# Fitting a minibinder to a terminase

An arginine stands out on the helical face of this *Faecalibacterium prausnitzii* terminase, offering a charged tip for hydrogen bonds and a long stem to lean against. Our 86-residue minibinder lays its first helix across that face.

Target: MAKRMKTVPTCEKYRQELQEIEDAAKAANCDTNFLYRTTLDRYVTQLDLLTNAQDDMNKNGLTVRKITPRGAEVEVANPAIQIYNQTASAANSTVSTLLRIVQTFKFMAAKADEADEDDEL

Starting binder: GEEEREDARDYQREYRELLEQQKLFDRIMSAFQKFAKSADKNSPIYKRLMRRFTRAQEKEDGRDINLERFEEFLRYLERELEELEA

Modelled complex:
């Protein structure tokens, strides 16, 4: 089954950042490249997960109740806290890779221009 | 409640899947950057690989993200780098 790649995050606050990245990718002529597209999809997915975890914490608070095997009720940290922290760290790595792809295509384009100047054959 | 626990389990599975993809892509980018710096700009192999990496991919809708395809691509890059550095 074909999958649709995500390019627009659910949360409005990320859309300007993604537009800036997309503009840079277009300038580097890599906005349609599969490495860029799949990494962008991963980043947008991570941003949506951050939004969901934040929404969970806003709705349910930083602790939730859980029943122990003995039937007692205890208060434990909301699992969304760990999800948020893990996803934020992963998203930072993904956006670094995204920018790395853009920078690599800029480098390759500059190298190709040098080759054309030096060797017209 | 239970819905929140199911959401957390679904998240953990998705998080691990995304982390695995990211690790694979980091390896691809490392190999790709080494190739871009090392390859002879005049070789037919360099020009062919540059074309593959710079060309537009499949249209947005209907594209299939397949880890096996990216793993095969990584193995191809690593083989070409070994031959280039030999």
């Amino acid at each position: 089954m074909a999958k649709r790649m995500k390019t627009v995050p659910t949360c409005e606050k990320y859309r300007q950042e993604l537009q800036e990245i997309e503009d840079a990718a277009k300038a580097a002529n890599c906005d349609t490249n599969f490495l860029y597209r799949t990494t962008l999809d991963r980043y947008v997915t991570q941003l949506d997960l951050l939004t969901n975890a934040q929404d969970d914490m806003n709705k349910n608070g930083l602790t939730v109740r859980k029943i122990t095997p003995r039937g007692a009720e205890v208060e434990v940290a909301n699992p969304a806290i760990q999800i948020y922290n893990q996803t934020a760290s992963a998203a930072n790595s993904t956006v670094s890779t995204l920018l790395r792809i853009v920078q690599t295509f800029k480098f390759m384009a500059a190298k190709a221009d040098e080759a054309d100047e030096d060797d017209e054959l | 409640g239970e819905e929140e626990r199911e959401d957390a389990r679904d998240y953990q599975r998705e998080y691990r899947e995304l982390l695995e993809q990211q690790k694979l892509f980091d390896r691809i980018m490392s190999a790709f950057q080494k190739f871009a710096k090392s390859a002879d700009k005049n070789s037919p192999i360099y020009k062919r690989l540059m074309r593959r990496f710079t060309r537009a991919q499949e249209k947005e809708d209907g594209r299939d993200i397949n880890l096996e395809r990216f793993e095969e691509f990584l193995r191809y890059l690593e083989r070409e780098l070994e031959e280039l550095e030999a």

All structures and binding changes here are computed, not measured. Each trial mutates the template, meaning the best binder so far.

## Trial 1: A8S, Y11K, M29E

With A8S, Y11K and M29E, predicted affinity falls sharply, and no reliable binding mode emerges. In the template's first helix, Tyr11 rests against target Leu49 and Ile83, and Met29 against target Arg100, Ile101 and Thr104. Charges may suit these partly greasy spots poorly.

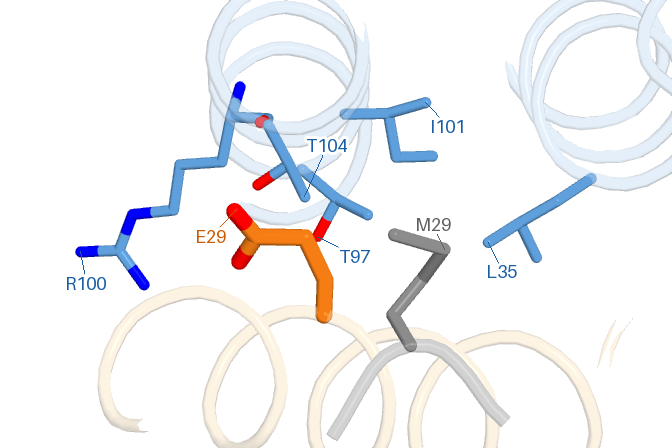
M29E near target Arg100, Ile101 and Thr104, with the old side chain gray, the new one orange and target residues blue. The close-ups each come from a single predicted structure, whose polar contacts are dashed; the description keeps to bonds found in a majority of the models.

## Trial 2: E14V, M29A, K37I

The predicted outcome for E14V, M29A and K37I is a gain, making this the template. Val14 meets target Leu49 without glutamate's charge, Ala29 keeps only target Ile101, and Ile37 settles against target Phe107, which lysine only brushed. Better hydrophobic matching may help, but the whole pose also shifts.

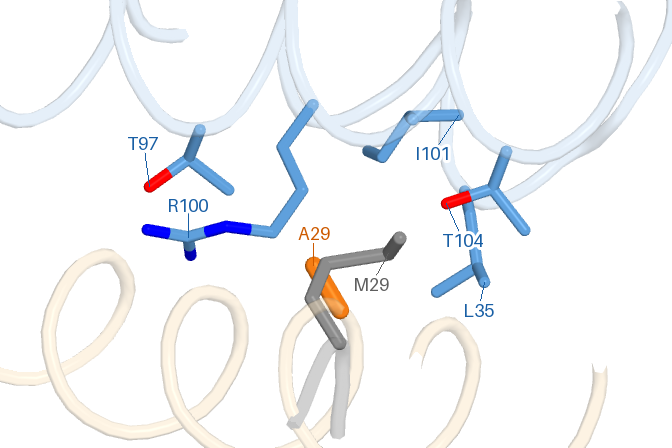
M29A near target Arg100, Ile101 and Thr104.

## Trial 3: Y15N, D26Q

Under Y15N and D26Q, modelled binding is essentially unaffected, so the template stays. Asn15 largely gives up tyrosine's contact with target Gln86 and Thr87. Gln26 loses aspartate's hydrogen bond to target Thr97 and salt bridge to target Arg100. These interactions seem dispensable.

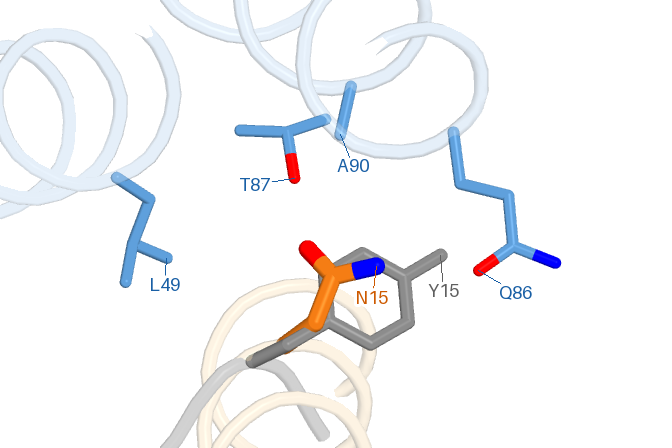
Y15N near target Gln86 and Thr87.

## Trial 4: Q21D, Q22Y

Carrying Q21D and Q22Y, the binder is predicted to bind far more weakly, with no dependable placement. The template's Gln21 leans on target Arg42, while Gln22 hydrogen-bonds to target Arg42, Ser93, Thr94 and Thr97. A bulky tyrosine probably cannot reproduce that network.

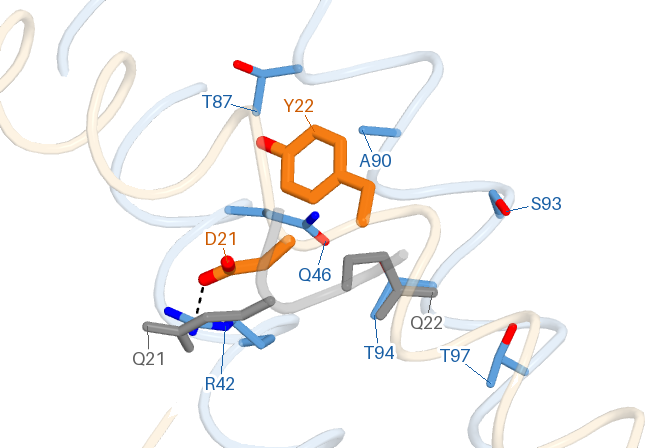
Q22Y and Q21D near target Arg42, Ser93, Thr94 and Thr97.

## Trial 5: F25Y, A36I

Honestly, the F25Y, A36I mutant looks like a big step backward in the prediction, which cannot place it convincingly. The template's Phe25 nestles among target Leu35, Thr38 and Arg42, and Ala36 touches target Met108. Either the added hydroxyl or the larger isoleucine could crowd the interface.

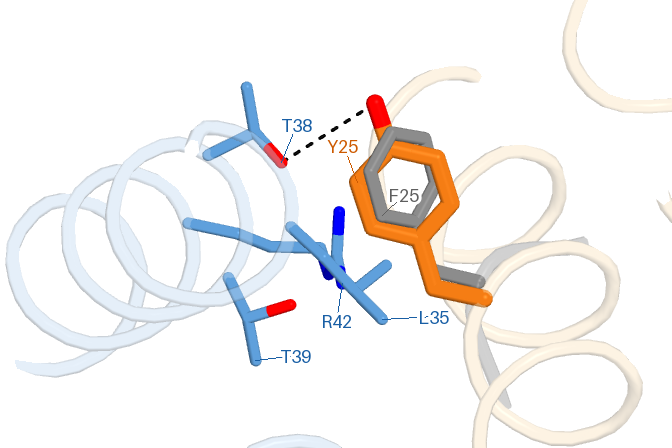
F25Y near target Leu35, Thr38 and Arg42.

## Trial 6: L19E, S38V

The L19E and S38V changes are neutral for predicted binding and are not kept. The binder's Leu19 only grazes target Ala90, and neither replacement makes lasting contact, so there seems little to lose.

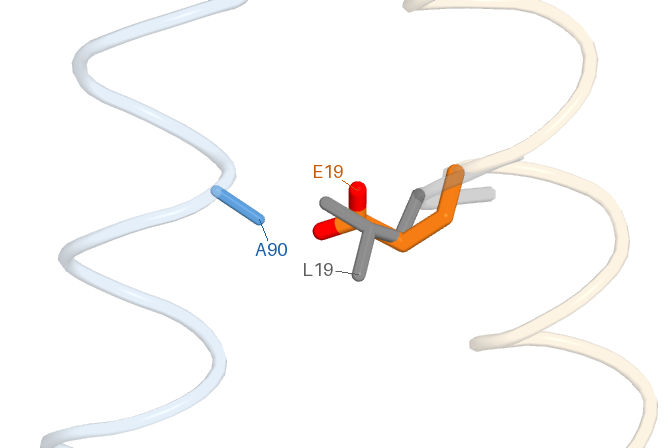
L19E near target Ala90.

## Trial 7: V14L, A36V

After V14L and A36V, predicted affinity improves, and both enter the template. Leu14 stays on target Leu49. Val36 keeps alanine's contact with target Met108 and backbone hydrogen bond to target Lys111, while also reaching target Thr104 and Phe107. A little extra hydrocarbon plausibly fills spare room.

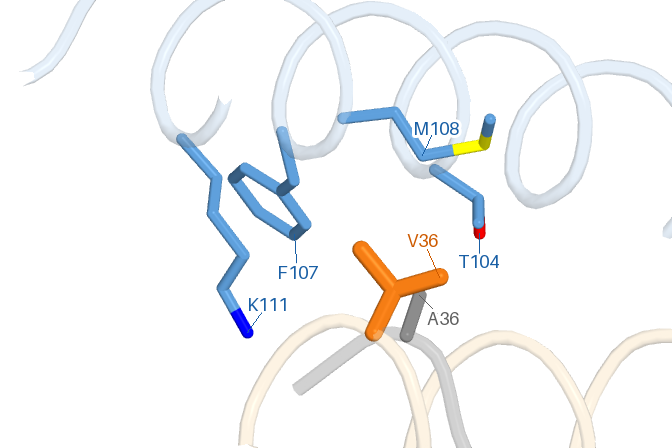
A36V near target Thr104, Phe107, Met108 and Lys111.

## Trial 8: E3V, Q22A

For E3V and Q22A, the computed result is a loss against the template. Binder position 3 makes no lasting contact either way. The likelier cause is Ala22, whose methyl group cannot replace glutamine's hydrogen bonds to target Arg42, Ser93, Thr94 and Thr97.

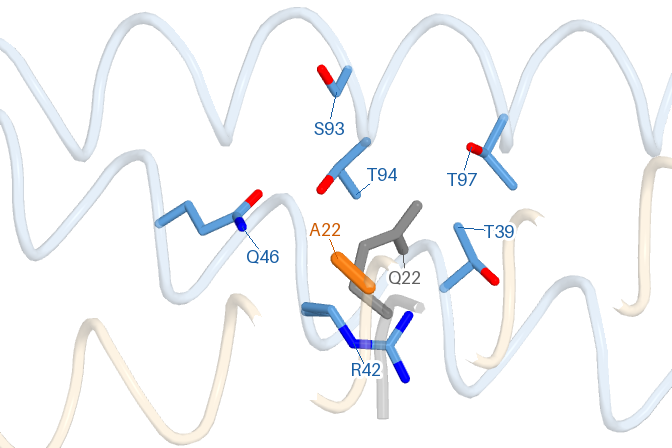
Q22A near target Arg42, Ser93, Thr94 and Thr97.

## Trial 9: G1S, K41G

Under G1S and K41G, predicted binding is worse. The binder's first residue stays off the interface. Its Lys41, in the loop after the first helix, lies against target Lys111 and hydrogen-bonds to the backbone there and at target Ala112. Glycine loses those bonds and may loosen the loop.

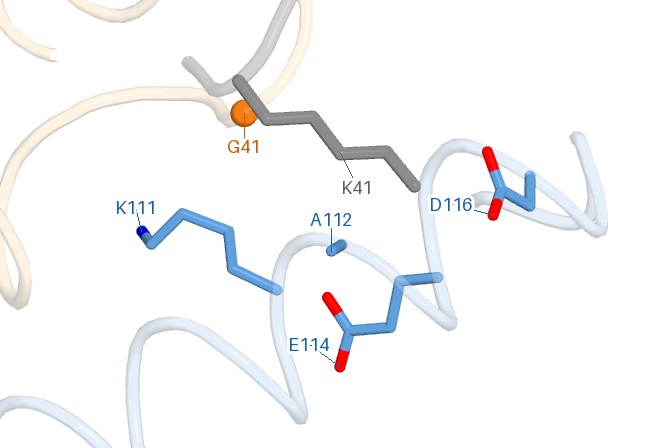
K41G near target Lys111 and Ala112.

## Trial 10: Y11Q, A39D, K41Q

With Y11Q, A39D and K41Q, the modelled interaction is far weaker than the template's, and its geometry is uncertain. The binder loses Tyr11, which lay on target Leu49 and Ile83 and hydrogen-bonded to target Thr87. Its loop also changes where Ala39 and Lys41 held target Lys111. Either region could be responsible.

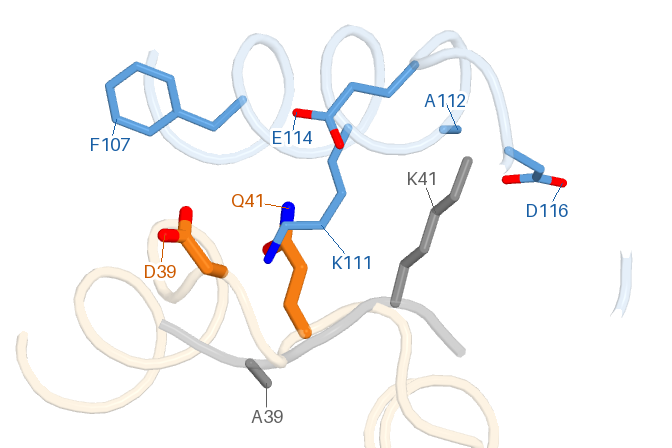
K41Q and A39D laid onto the template's pose, near target Lys111 and Ala112.

## Trial 11: F25W, Q57N

The F25W, Q57N mutant looks like a step backward in predicted binding. Trp25 adds target Phe34 to phenylalanine's contacts, but the binder's Gln21 and Gln22 lose interactions with target Arg42, perhaps displaced by the larger ring. In the second helix, the shorter Asn57 drops glutamine's hydrogen bond to the target's Thr32 backbone.

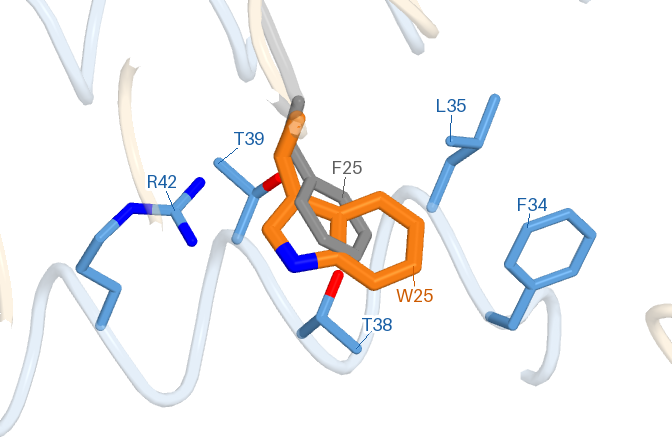
F25W near target Phe34, Leu35, Thr38 and Arg42.

## Trial 12: G1S, I37E, A56L

Together, G1S, I37E and A56L help predicted binding and join the template. Ser1 stays clear of the target, Glu37 touches target Phe107 as isoleucine did, and Leu56 meets target Phe34 more lightly than alanine did. These contacts do not explain the gain, though glutamate might complement nearby target Lys111.

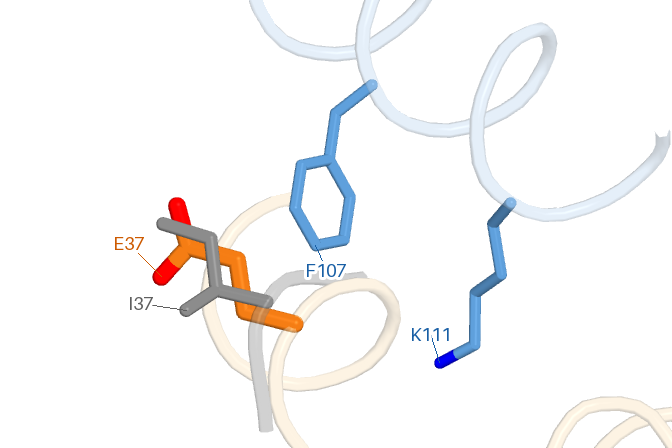
I37E near target Phe107 and Lys111.

## Trial 13: Y15A, F53M

Following Y15A and F53M, computed affinity rises, giving a new template. Ala15 mostly withdraws from target Gln86 and Thr87. Flexible Met53 trades phenylalanine's contacts with target Asn33, Leu35 and Phe105 for target Phe34. The binder's Gln12, Leu19 and Phe32 gain contacts, so shedding bulk may let the helices seat better.

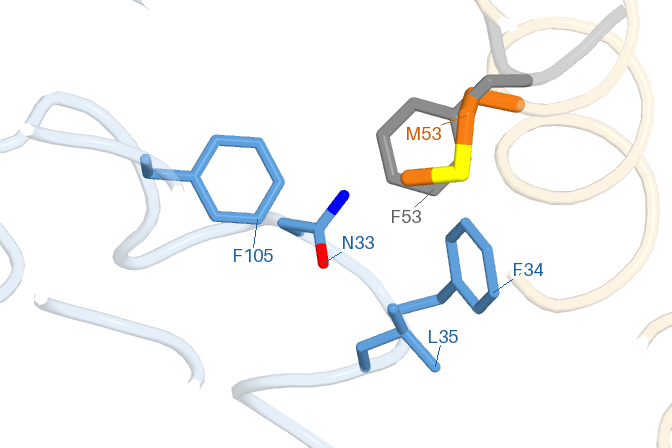
F53M near target Asn33, Phe34, Leu35 and Phe105.

## Trial 14: Q22D, K41G

The predicted outcome for Q22D and K41G is a large loss. Asp22 still hydrogen-bonds to target Ser93 and Thr94 but no longer reaches target Thr97. Gly41 forfeits lysine's hydrogen bonds to the target backbone and its salt bridge to target Asp116. Both losses probably contribute.

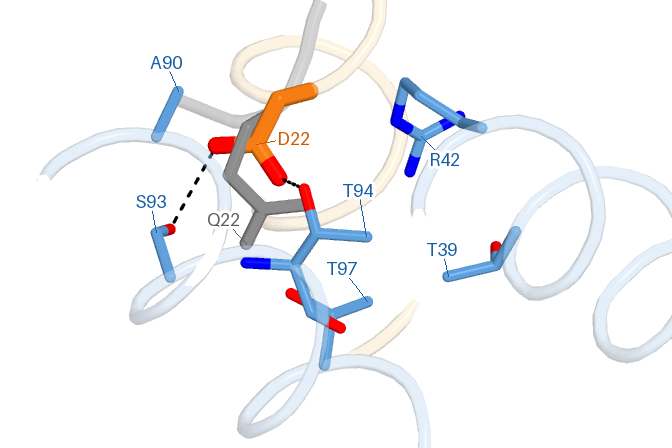
Q22D near target Ser93, Thr94 and Thr97.

## Trial 15: L14K, Q21Y

Under L14K and Q21Y, modelled binding is much worse. Lys14 leaves target Leu49 for target Thr45, and Tyr21 loses glutamine's hold on target Arg42. The first fits the idea that Leu49 prefers an uncharged, greasy partner, although the two effects cannot be separated.

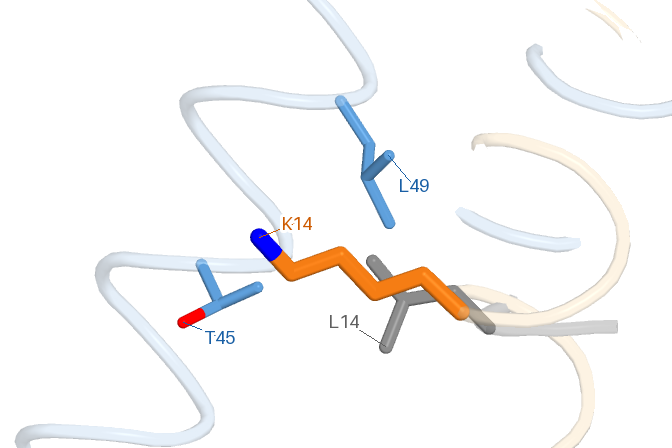
L14K near target Thr45 and Leu49.

## Trial 16: A39L, Q57M

Carrying A39L and Q57M, the binder has a far weaker predicted interaction than the template. Leu39 loses alanine's backbone hydrogen bond to target Lys111. Met57 still touches target Phe34 but lacks the amide that bonded to the target backbone at Thr32 and Phe34. Hydrophobic bulk seems a poor substitute for these bonds.

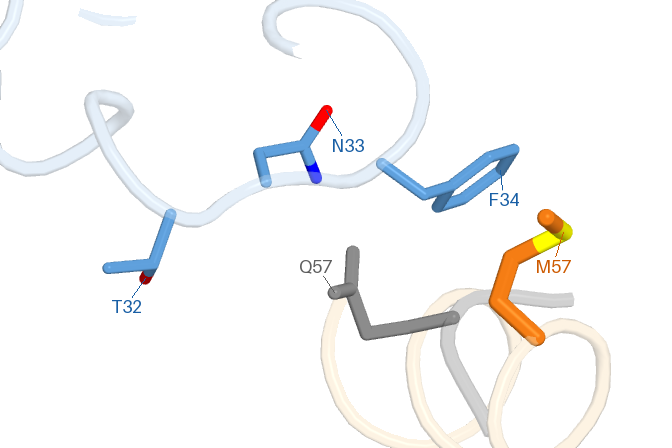
Q57M near target Thr32, Asn33 and Phe34.

## What this target wants

The best design comes from trial 13. It carries G1S, E14L, Y15A, M29A, A36V, K37E, F53M and A56L, and its predicted binding is far better than the start's, with a confidently modelled interface.

Final binder: SEEEREDARDYQRLARELLEQQKLFDRIASAFQKFVESADKNSPIYKRLMRRMTRLQEKEDGRDINLERFEEFLRYLERELEELEA

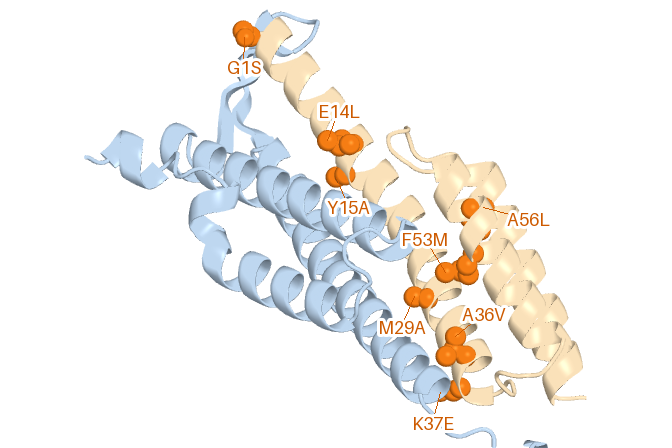
The final complex, with the target pale blue, the binder pale orange and side chains that differ from the start as orange spheres.

Since mutations came in groups, individual preferences remain inferences. The predictions favor a closely fitted hydrophobic stripe on the binder's first helix: Tyr11 and Leu14 at target Leu49, Phe25 at target Leu35, Thr38 and Arg42, little Ala29 at target Ile101, and Phe32 and Val36 around target Met108. On the second helix, Met53 and Leu56 meet target Phe34.

They also favor keeping the binder's polar anchors: Gln21 against target Arg42, Gln22 bonding to target Ser93, Thr94 and Thr97, Gln57 bonding to the target backbone around Asn33, and Ala39 and Lys41 holding target Lys111.

The computed results argue against replacing those anchors, putting charge at binder positions 11, 14 or 29, or enlarging Phe25. Binder positions 15, 19, 26 and 38 appear more forgiving.